Mutations in an antibody Fv designed against the RecR Toprim domain

The target was the Toprim domain of recombination protein RecR from Phytoplasma mali.

Target sequence: STIMIVADNRDVYCFEKINHYHGLYHILGGLIDFSRCIKPENLNFNSLKDRLKTIKEIIIATNSTLEGEITATYSKKFLKKYLKDEKIKITKLAYGIP

Starting Fv, with heavy (H:) and light (L:) chains each numbered sequentially: VH: QVQLQESGPGLVKPSETLSLTCTVSGFSVSNYILHWVRQAPGKGLEWLGVIKKSRTTEYNTPFTSRLTISVDTSKNQFSLKLSSVTAADTAVYYCARTERTYILHWGQGTLVTVSS VL: EIVLTQSPDFQSVTPKEKVTITCRASQSVYDLLHWYQQKPDQSPKLLIKHADELMSGIPSRFSGSGSGTDFTLTINSLEAEDAATYYCQQVAKLPHTFGQGTKLEIK

Modelled complex:
Amino acid sequence: STIMIVADNRDVYCFEKINHYHGLYHILGGLIDFSRCIKPENLNFNSLKDRLKTIKEIIIATNSTLEGEITATYSKKFLKKYLKDEKIKITKLAYGIP
Amino acid sequence: QVQLQESGPGLVKPSETLSLTCTVSGFSVSNYILHWVRQAPGKGLEWLGVIKKSRTTEYNTPFTSRLTISVDTSKNQFSLKLSSVTAADTAVYYCARTERTYILHWGQGTLVTVSS
Amino acid sequence: EIVLTQSPDFQSVTPKEKVTITCRASQSVYDLLHWYQQKPDQSPKLLIKHADELMSGIPSRFSGSGSGTDFTLTINSLEAEDAATYYCQQVAKLPHTFGQGTKLEIK
Repeated sequence: STIMIVADNRDVYCFEKINHYHGLYHILGGLIDFSRCIKPENLNFNSLKDRLKTIKEIIIATNSTLEGEITATYSKKFLKKYLKDEKIKITKLAYGIP
Repeated sequence: QVQLQESGPGLVKPSETLSLTCTVSGFSVSNYILHWVRQAPGKGLEWLGVIKKSRTTEYNTPFTSRLTISVDTSKNQFSLKLSSVTAADTAVYYCARTERTYILHWGQGTLVTVSS
Repeated sequence: EIVLTQSPDFQSVTPKEKVTITCRASQSVYDLLHWYQQKPDQSPKLLIKHADELMSGIPSRFSGSGSGTDFTLTINSLEAEDAATYYCQQVAKLPHTFGQGTKLEIK
């Protein structure tokens, strides 16, 4: 199964409206932004650990702003810390729909 | 192939405005986050500022009143203007493109000398 | 603003020796720290991204480590071509900042 990591509920709404993605969502609750004191511990990373046991693919769908890229970078490192199976795909979603 | 090339006058008089253009190829300036970095002779790298995809800018603190970074999408260029220059602004100026969080593509750099 | 302090400022090194360069941040930058190499009259070249990820095409004698505030760039067996100035850069917070640089030269 597939899980998509998104910043907030509005992202879920947008992807559901497009209707190309049919997997699970994990909502972080925001983007990492150190200038506004929004740190990884202020977001829903810890709850993500419990959802990874049966996942075959993880899609990181934060936007291409500075905050979005920081969040994507941290997400990838966080996931690699808890995933030992090299068969699990981790990808960053490109802009637009293929 | 991604390329960035700085251009502009090599000599600028004190109190005047330093104006540089970065011409890019292999990508559109509108799709990337773009930076200016400079390096005074014999000194280290100094980050000047960034222009984001939204076209908003952020400048390093000492430059907030003097620096303007802008984009010309029709020419696929972005530019730097630094007003009220002094000899302390003599440096090699680099334009740069961020890949995710890091800079992989730099211009070759252009020396600008501030002197009477 | 986040200040990056490198150590040493300068080091003269015998070929084949191990070289360690440190970068200390004034506040946590997590792993959002990059290392660049710059040779005279050249643009900086990215060596290591995100503290410890070696870039493609960079010799394996280079490695990086650290997180938070303390970071290290290591050259395990120095080659003559490694004579250059090395910079760390944090990208956790605007304004982005560079360390002051560490110049390595060959004895």

All structures and effects described here were predicted, and none rests on a binding measurement.

The first candidate introduced H:R100G into the starting Fv, which served as the reference, meaning the best design so far. In CDR-H3, H:Arg100 had rested against target Glu69 and formed a salt bridge with it, while lying near the like-charged target Lys92. The candidate performed about as well as the reference in silico and was not kept. Glycine only grazed Glu69, and H:Lys52 gained contact with target Leu66. Losing an attraction and a repulsion together may have left little net change.

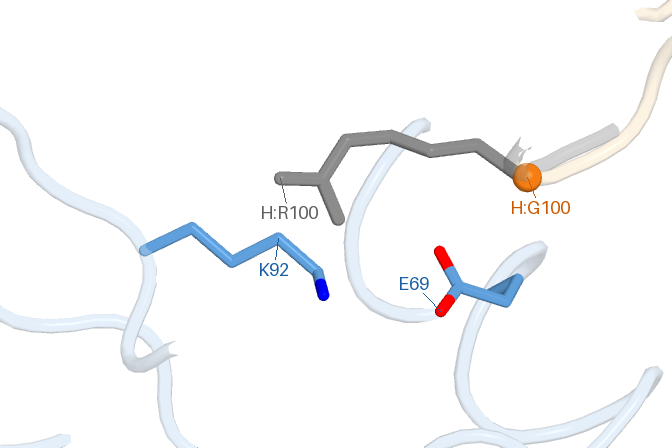
H:R100G beside target Glu69 and Lys92, with the old side chain in gray, the new residue in orange and target residues in blue. Here and below, any dashes link polar atoms that lie close in one sampled model; only those that persist from model to model count as bonds in the text.

The mutation L:Y30R replaced a CDR-L1 tyrosine that lay against target Phe34 and Pro40. It was expected to hurt severely. No reliable bound arrangement emerged, so the contacts of the arginine could not be described. A flexible, charged side chain was probably a poor substitute for an aromatic ring on this nonpolar patch.

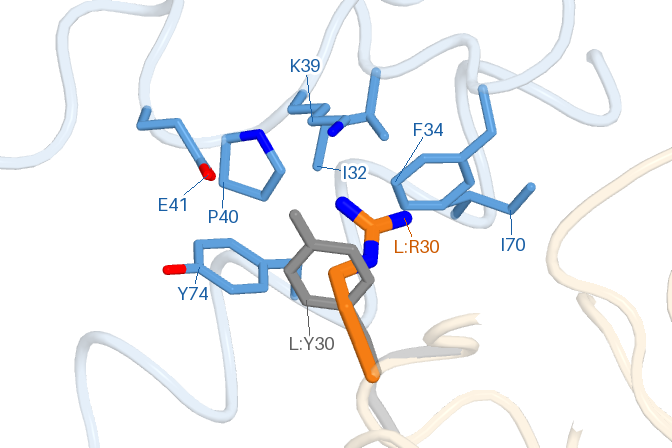
L:Y30R superimposed on the reference pose, with target Ile32, Phe34, Lys39, Pro40, Glu41, Ile70 and Tyr74.

In CDR-H1, H:I33L exchanged the isoleucine touching target Thr65 and Leu66 for its isomer. This candidate underperformed the reference in silico by a wide margin, and its position on the target was uncertain. Because size and hydrophobicity were conserved, the location of the side-chain branch appeared to matter in this sequence background.

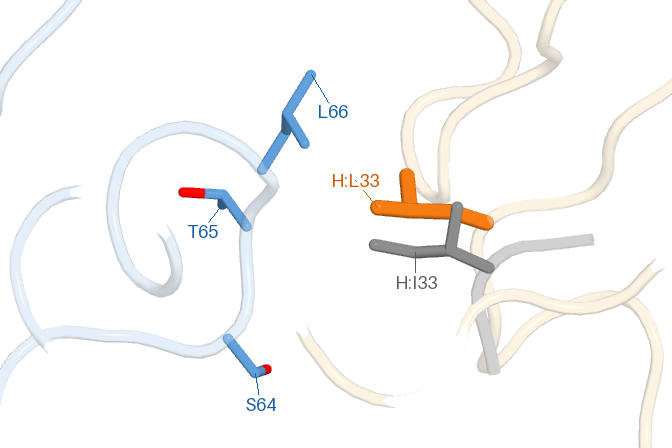
H:I33L with target Ser64, Thr65 and Leu66.

The next candidate carried L:L32R, at a CDR-L1 leucine that sat against Ile70 and Thr73 on a target helix. It fell far below the reference in silico and gave no dependable model of the complex. Arginine would plausibly have pushed a long, charged group into a largely nonpolar contact, where shedding water is costly.

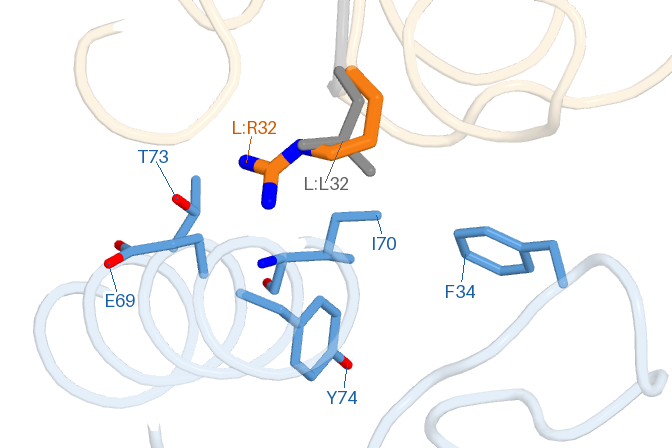
L:L32R superimposed on the reference pose, with target Phe34, Glu69, Ile70, Thr73 and Tyr74.

With L:D52A, alanine took the place of a CDR-L2 aspartate that formed a salt bridge with target Lys77. The mutation was expected to hurt greatly, and the Fv could not be placed with confidence. Alanine cannot pair with lysine, so the result suggested that negative charge facing Lys77 was valuable to the starting design.

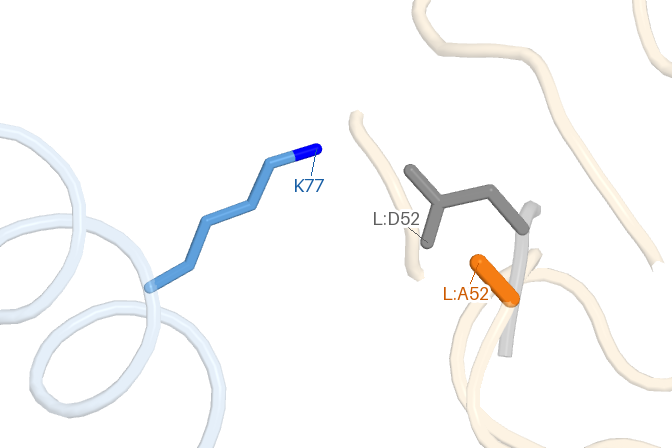
L:D52A with target Lys77.

H:R100T put threonine in place of the CDR-H3 arginine that paired with target Glu69 near target Lys92. The candidate strongly underperformed in silico, with no well-defined binding pose. Loss of the salt bridge was an insufficient explanation, since glycine had been tolerated. The beta-branched threonine may instead have suited the loop's conformation poorly.

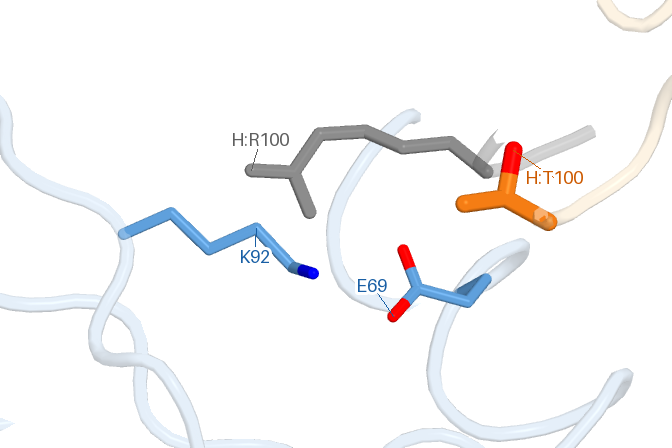
H:R100T with target Glu69 and Lys92.

In CDR-H2, H:K52E reversed the charge of a lysine that only brushed target Leu66. This candidate outperformed the starting Fv in silico and became the reference. H:Glu52 settled against Leu66, although it also lay near the negative charge of target Glu67. Elsewhere, L:Leu32 gained target Phe34 and lost target Thr73, while H:Arg100 lost both its packing and its salt bridge with target Glu69. A closer fit at Leu66 may have outweighed the electrostatic costs, but with several contacts shifting, the cause remained uncertain.

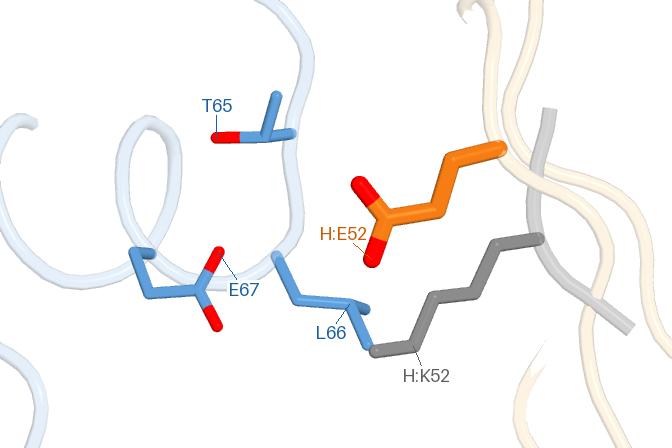
H:K52E with target Thr65, Leu66 and Glu67.

On this background, L:L32V shortened the leucine that now touched target Phe34 and Ile70. The change was expected to hurt substantially, and the modelled complex was unreliable. Valine preserved the nonpolar character but probably lacked the reach to span both target residues.

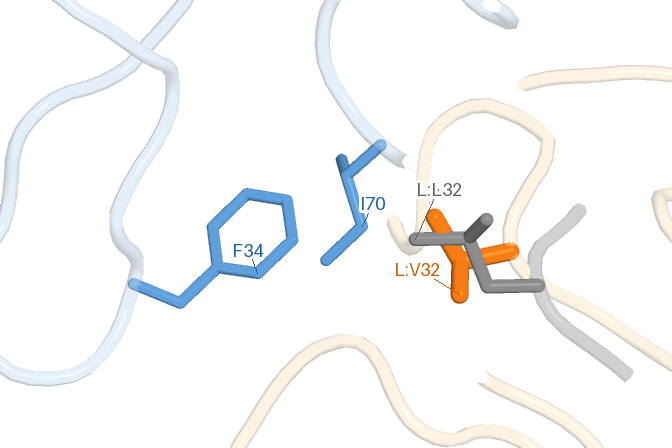
L:L32V with target Phe34 and Ile70.

Another candidate, H:T101R, altered the CDR-H3 threonine lying against the helical target residues Glu69 and Ile70. In silico it underperformed the reference heavily, leaving no trustworthy pose to inspect. Although arginine could in principle have paired with Glu69, it may have been too large for a position so close to the helix.

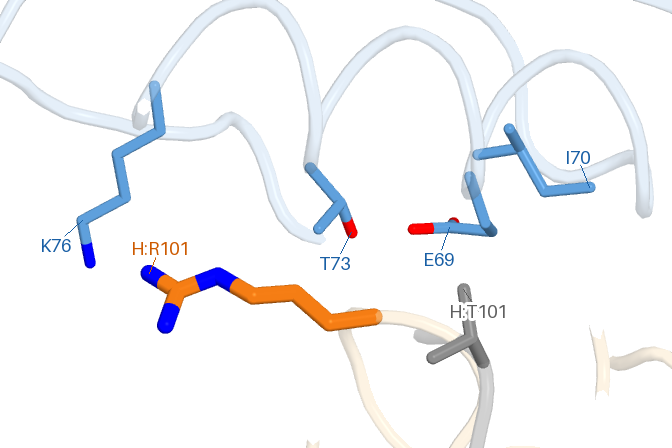
H:T101R superimposed on the reference pose, with target Glu69, Ile70, Thr73 and Lys76.

L:L32I moved the branch point of the leucine contacting target Phe34 and Ile70. The mutation was expected to hurt, though less than valine had. Isoleucine kept Ile70 but lost Phe34. Meanwhile, H:Glu52 gained a hydrogen bond to the backbone of target Leu66, L:Tyr30 met target Pro40, and L:Ala92 met Phe34. These additions apparently did not compensate, suggesting that the shape of leucine best filled the space between the target's loop and helix.

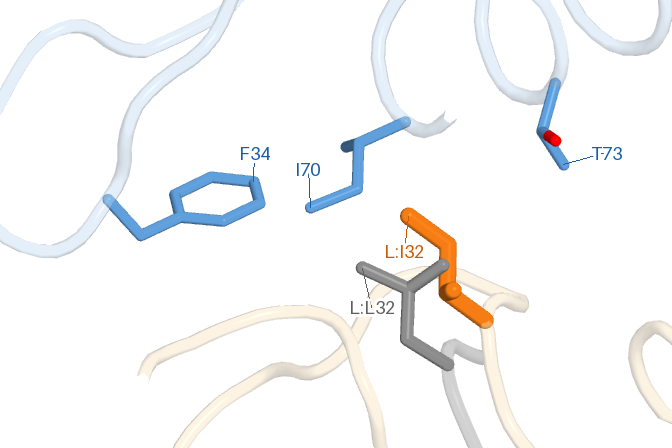
L:L32I with target Phe34, Ile70 and Thr73.

The CDR-H1 mutation H:N31S replaced an asparagine that made only glancing contact with target Tyr95. It was predicted to be essentially neutral, and the reference was retained. Serine touched Tyr95 just as lightly, consistent with a peripheral position where either small polar residue would serve.

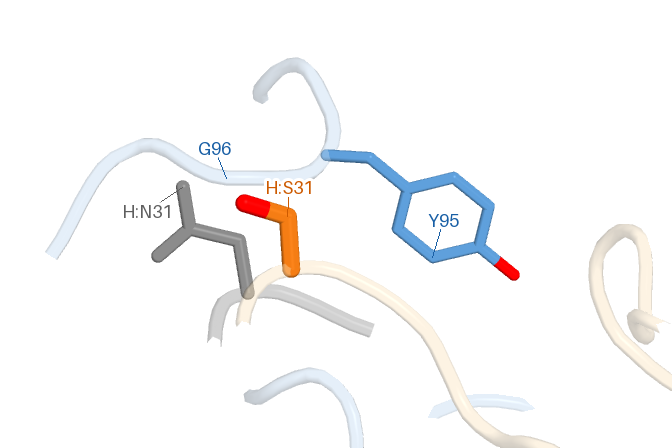
H:N31S with target Tyr95 and Gly96.

H:R100G was then made in the reference carrying H:K52E, where the arginine lay against target Lys92 and no longer paired with target Glu69. The candidate outperformed that reference in silico by a large margin and replaced it. Glycine made only faint contact with target Glu69 and Tyr95. H:Glu52 exchanged its packing against target Leu66 for a hydrogen bond to that residue's backbone, and L:Asp31 ceased to pack against target Lys77. The same mutation had made little difference in the starting Fv. A likely explanation was that the arginine, deprived of its acidic partner, now offered only bulk and positive charge beside a lysine, so that removing it sacrificed little and let CDR-H2 settle differently.

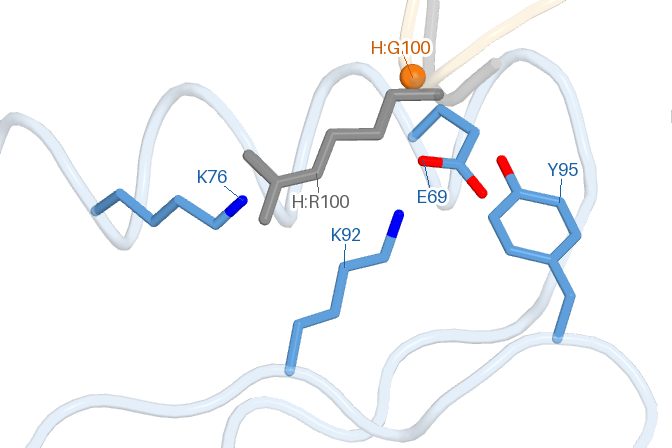
H:R100G with target Glu69, Lys76, Lys92 and Tyr95.

In CDR-L3, L:L94W enlarged a leucine that rested on target Leu66. It greatly underperformed the doubly mutated reference in silico. The tryptophan nevertheless kept the Leu66 contact and formed a hydrogen bond with target Glu67, along with a backbone hydrogen bond to target Ser35. These contacts did not explain the result, although the large ring may have been difficult to accommodate.

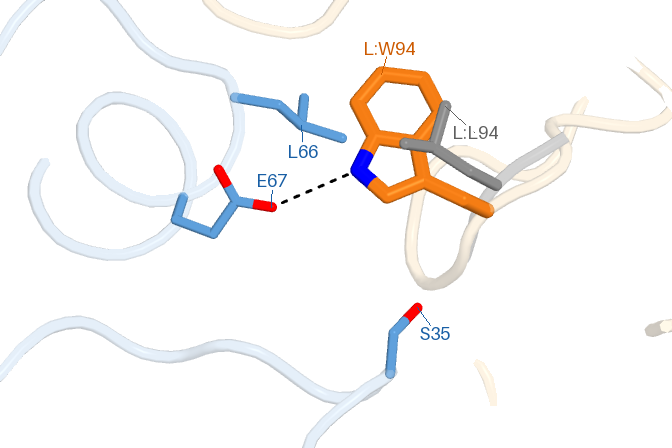
L:L94W with target Ser35, Leu66 and Glu67.

H:E52F substituted phenylalanine for the glutamate that touched target Thr65, hydrogen-bonded to the backbone of target Leu66 and lay near target Glu67. The substitution was expected to hurt severely, and no credible pose was obtained. Phenylalanine would have relieved the charge repulsion, but its ring could not replace the hydrogen bond. That loss, the added bulk or both probably outweighed the relief.

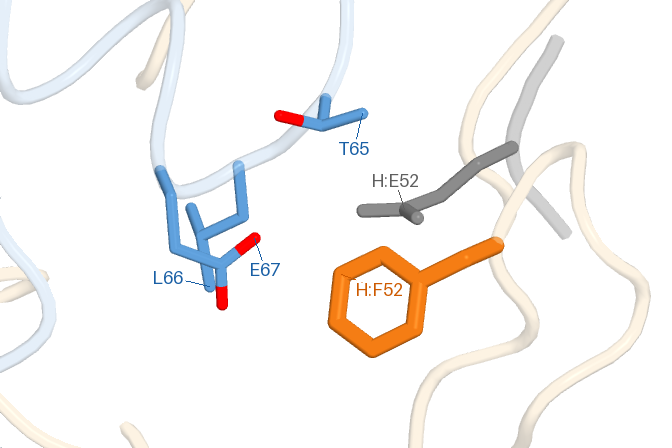
H:E52F with target Thr65, Leu66 and Glu67.

The candidate H:G100D added an acidic side chain where glycine had skimmed target Glu69 and Tyr95. It was roughly level with the reference in silico, and glycine stayed. The aspartate formed a hydrogen bond with target Thr73 and a salt bridge with target Lys76, but also approached the like-charged Glu69. Repulsion and the cost of desolvating a carboxylate may have cancelled the benefit of the new bonds.

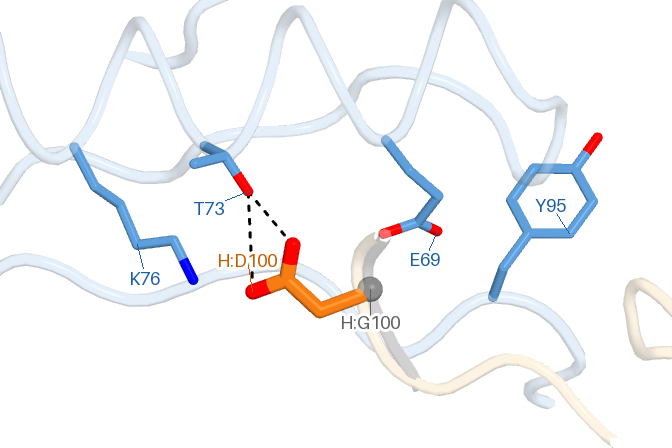
H:G100D with target Glu69, Thr73, Lys76 and Tyr95.

In CDR-H1, H:Y32V replaced a tyrosine that leaned on target Tyr95. The mutation was expected neither to help nor to hurt appreciably and was not carried forward. Valine made no persistent contact with the target, which implied that this pairing of aromatic residues contributed little.

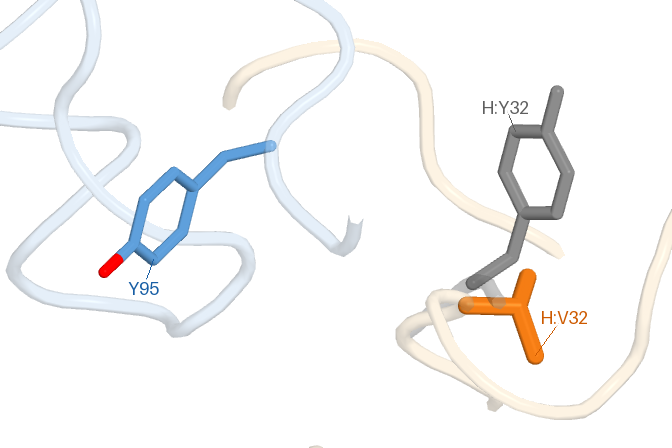
H:Y32V with target Tyr95.

H:K53P placed proline in CDR-H2, at a lysine that had only marginal contact with target Ser64 and Ile97. It was expected to help, and the candidate became the reference. Proline fitted against Ser64, and L:Leu94 gained a backbone hydrogen bond to target Ser35. The compact ring may have provided a closer surface than the mobile lysine, while also restraining the loop next to H:Glu52.

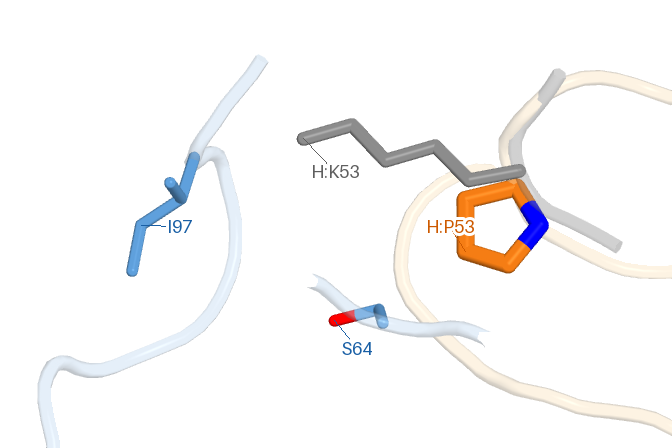
H:K53P with target Ser64 and Ile97.

H:I33L was made again in this reference, where the isoleucine contacted target Ser64, Thr65 and Leu66. The candidate approximately matched the reference in silico, and isoleucine was kept. Leucine maintained the contacts with Thr65 and Leu66 but not with Ser64. Since the same exchange had been very damaging in the starting Fv, the intervening mutations seemed to have made the site more tolerant, although none could be singled out.

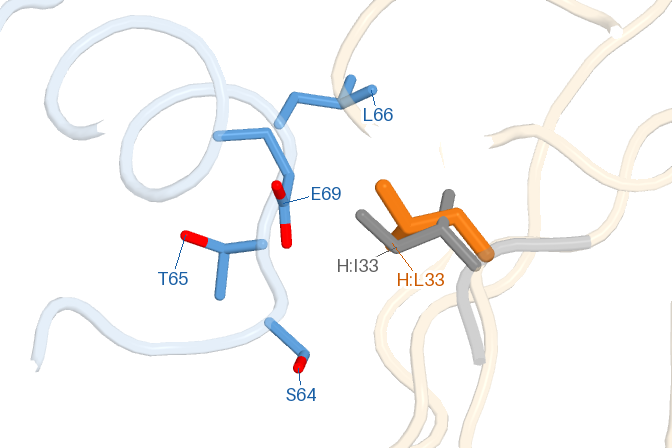
H:I33L with target Ser64, Thr65, Leu66 and Glu69.

The best design overall was H:K52E/H:K53P/H:R100G, with an unchanged light chain. It far outperformed the starting Fv in silico, and its interface was predicted with confidence.

Final sequence: VH: QVQLQESGPGLVKPSETLSLTCTVSGFSVSNYILHWVRQAPGKGLEWLGVIEPSRTTEYNTPFTSRLTISVDTSKNQFSLKLSSVTAADTAVYYCARTEGTYILHWGQGTLVTVSS VL: EIVLTQSPDFQSVTPKEKVTITCRASQSVYDLLHWYQQKPDQSPKLLIKHADELMSGIPSRFSGSGSGTDFTLTINSLEAEDAATYYCQQVAKLPHTFGQGTKLEIK

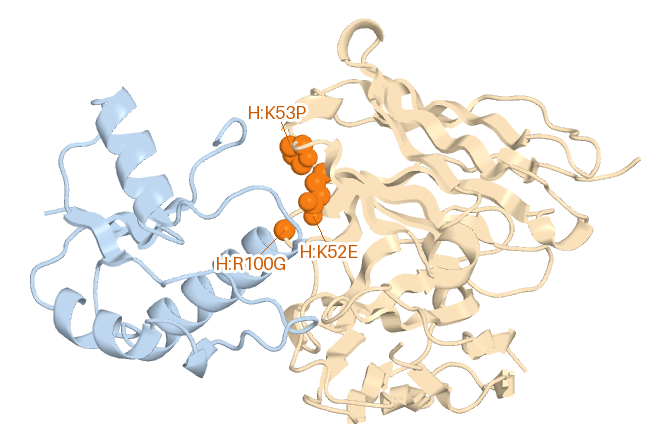
The final complex, with the target in pale blue, the Fv in pale orange and the side chains that differ from the start as orange spheres.

Taken together, the predictions favored a close fit around target Ser64, Thr65 and Leu66. This came from proline at H:53, a glutamate at H:52 that hydrogen-bonded to the target backbone, and aliphatic side chains at H:33 and L:94, with L:His96 also touching Leu66. Isoleucine was the safer choice at H:33, since leucine was tolerated in only one of two backgrounds. Phenylalanine at H:52 and tryptophan at L:94 were strongly disfavored.

Around target Phe34 and Ile70, the predictions favored nonpolar surface from an aromatic residue at L:30 and specifically leucine at L:32. They argued against arginine at either position and against beta-branched residues at L:32. Acidic residues appeared to suit the region facing target Lys77. L:Asp52 mattered in the starting Fv, although in the final model the salt bridges came from L:Asp31 and L:Glu53, neither of which was varied.

Beside target Glu69, the models preferred compact CDR-H3 residues, namely threonine at H:101 and glycine or aspartate at H:100. The choices to avoid were arginine at H:101, threonine at H:100 in the one background tested, and arginine at H:100 once it had lost its salt bridge. H:31 and H:32, near target Tyr95, tolerated the substitutions tried. Across the site, added contacts did not reliably improve predicted binding, and the effect of a mutation could depend strongly on those already present.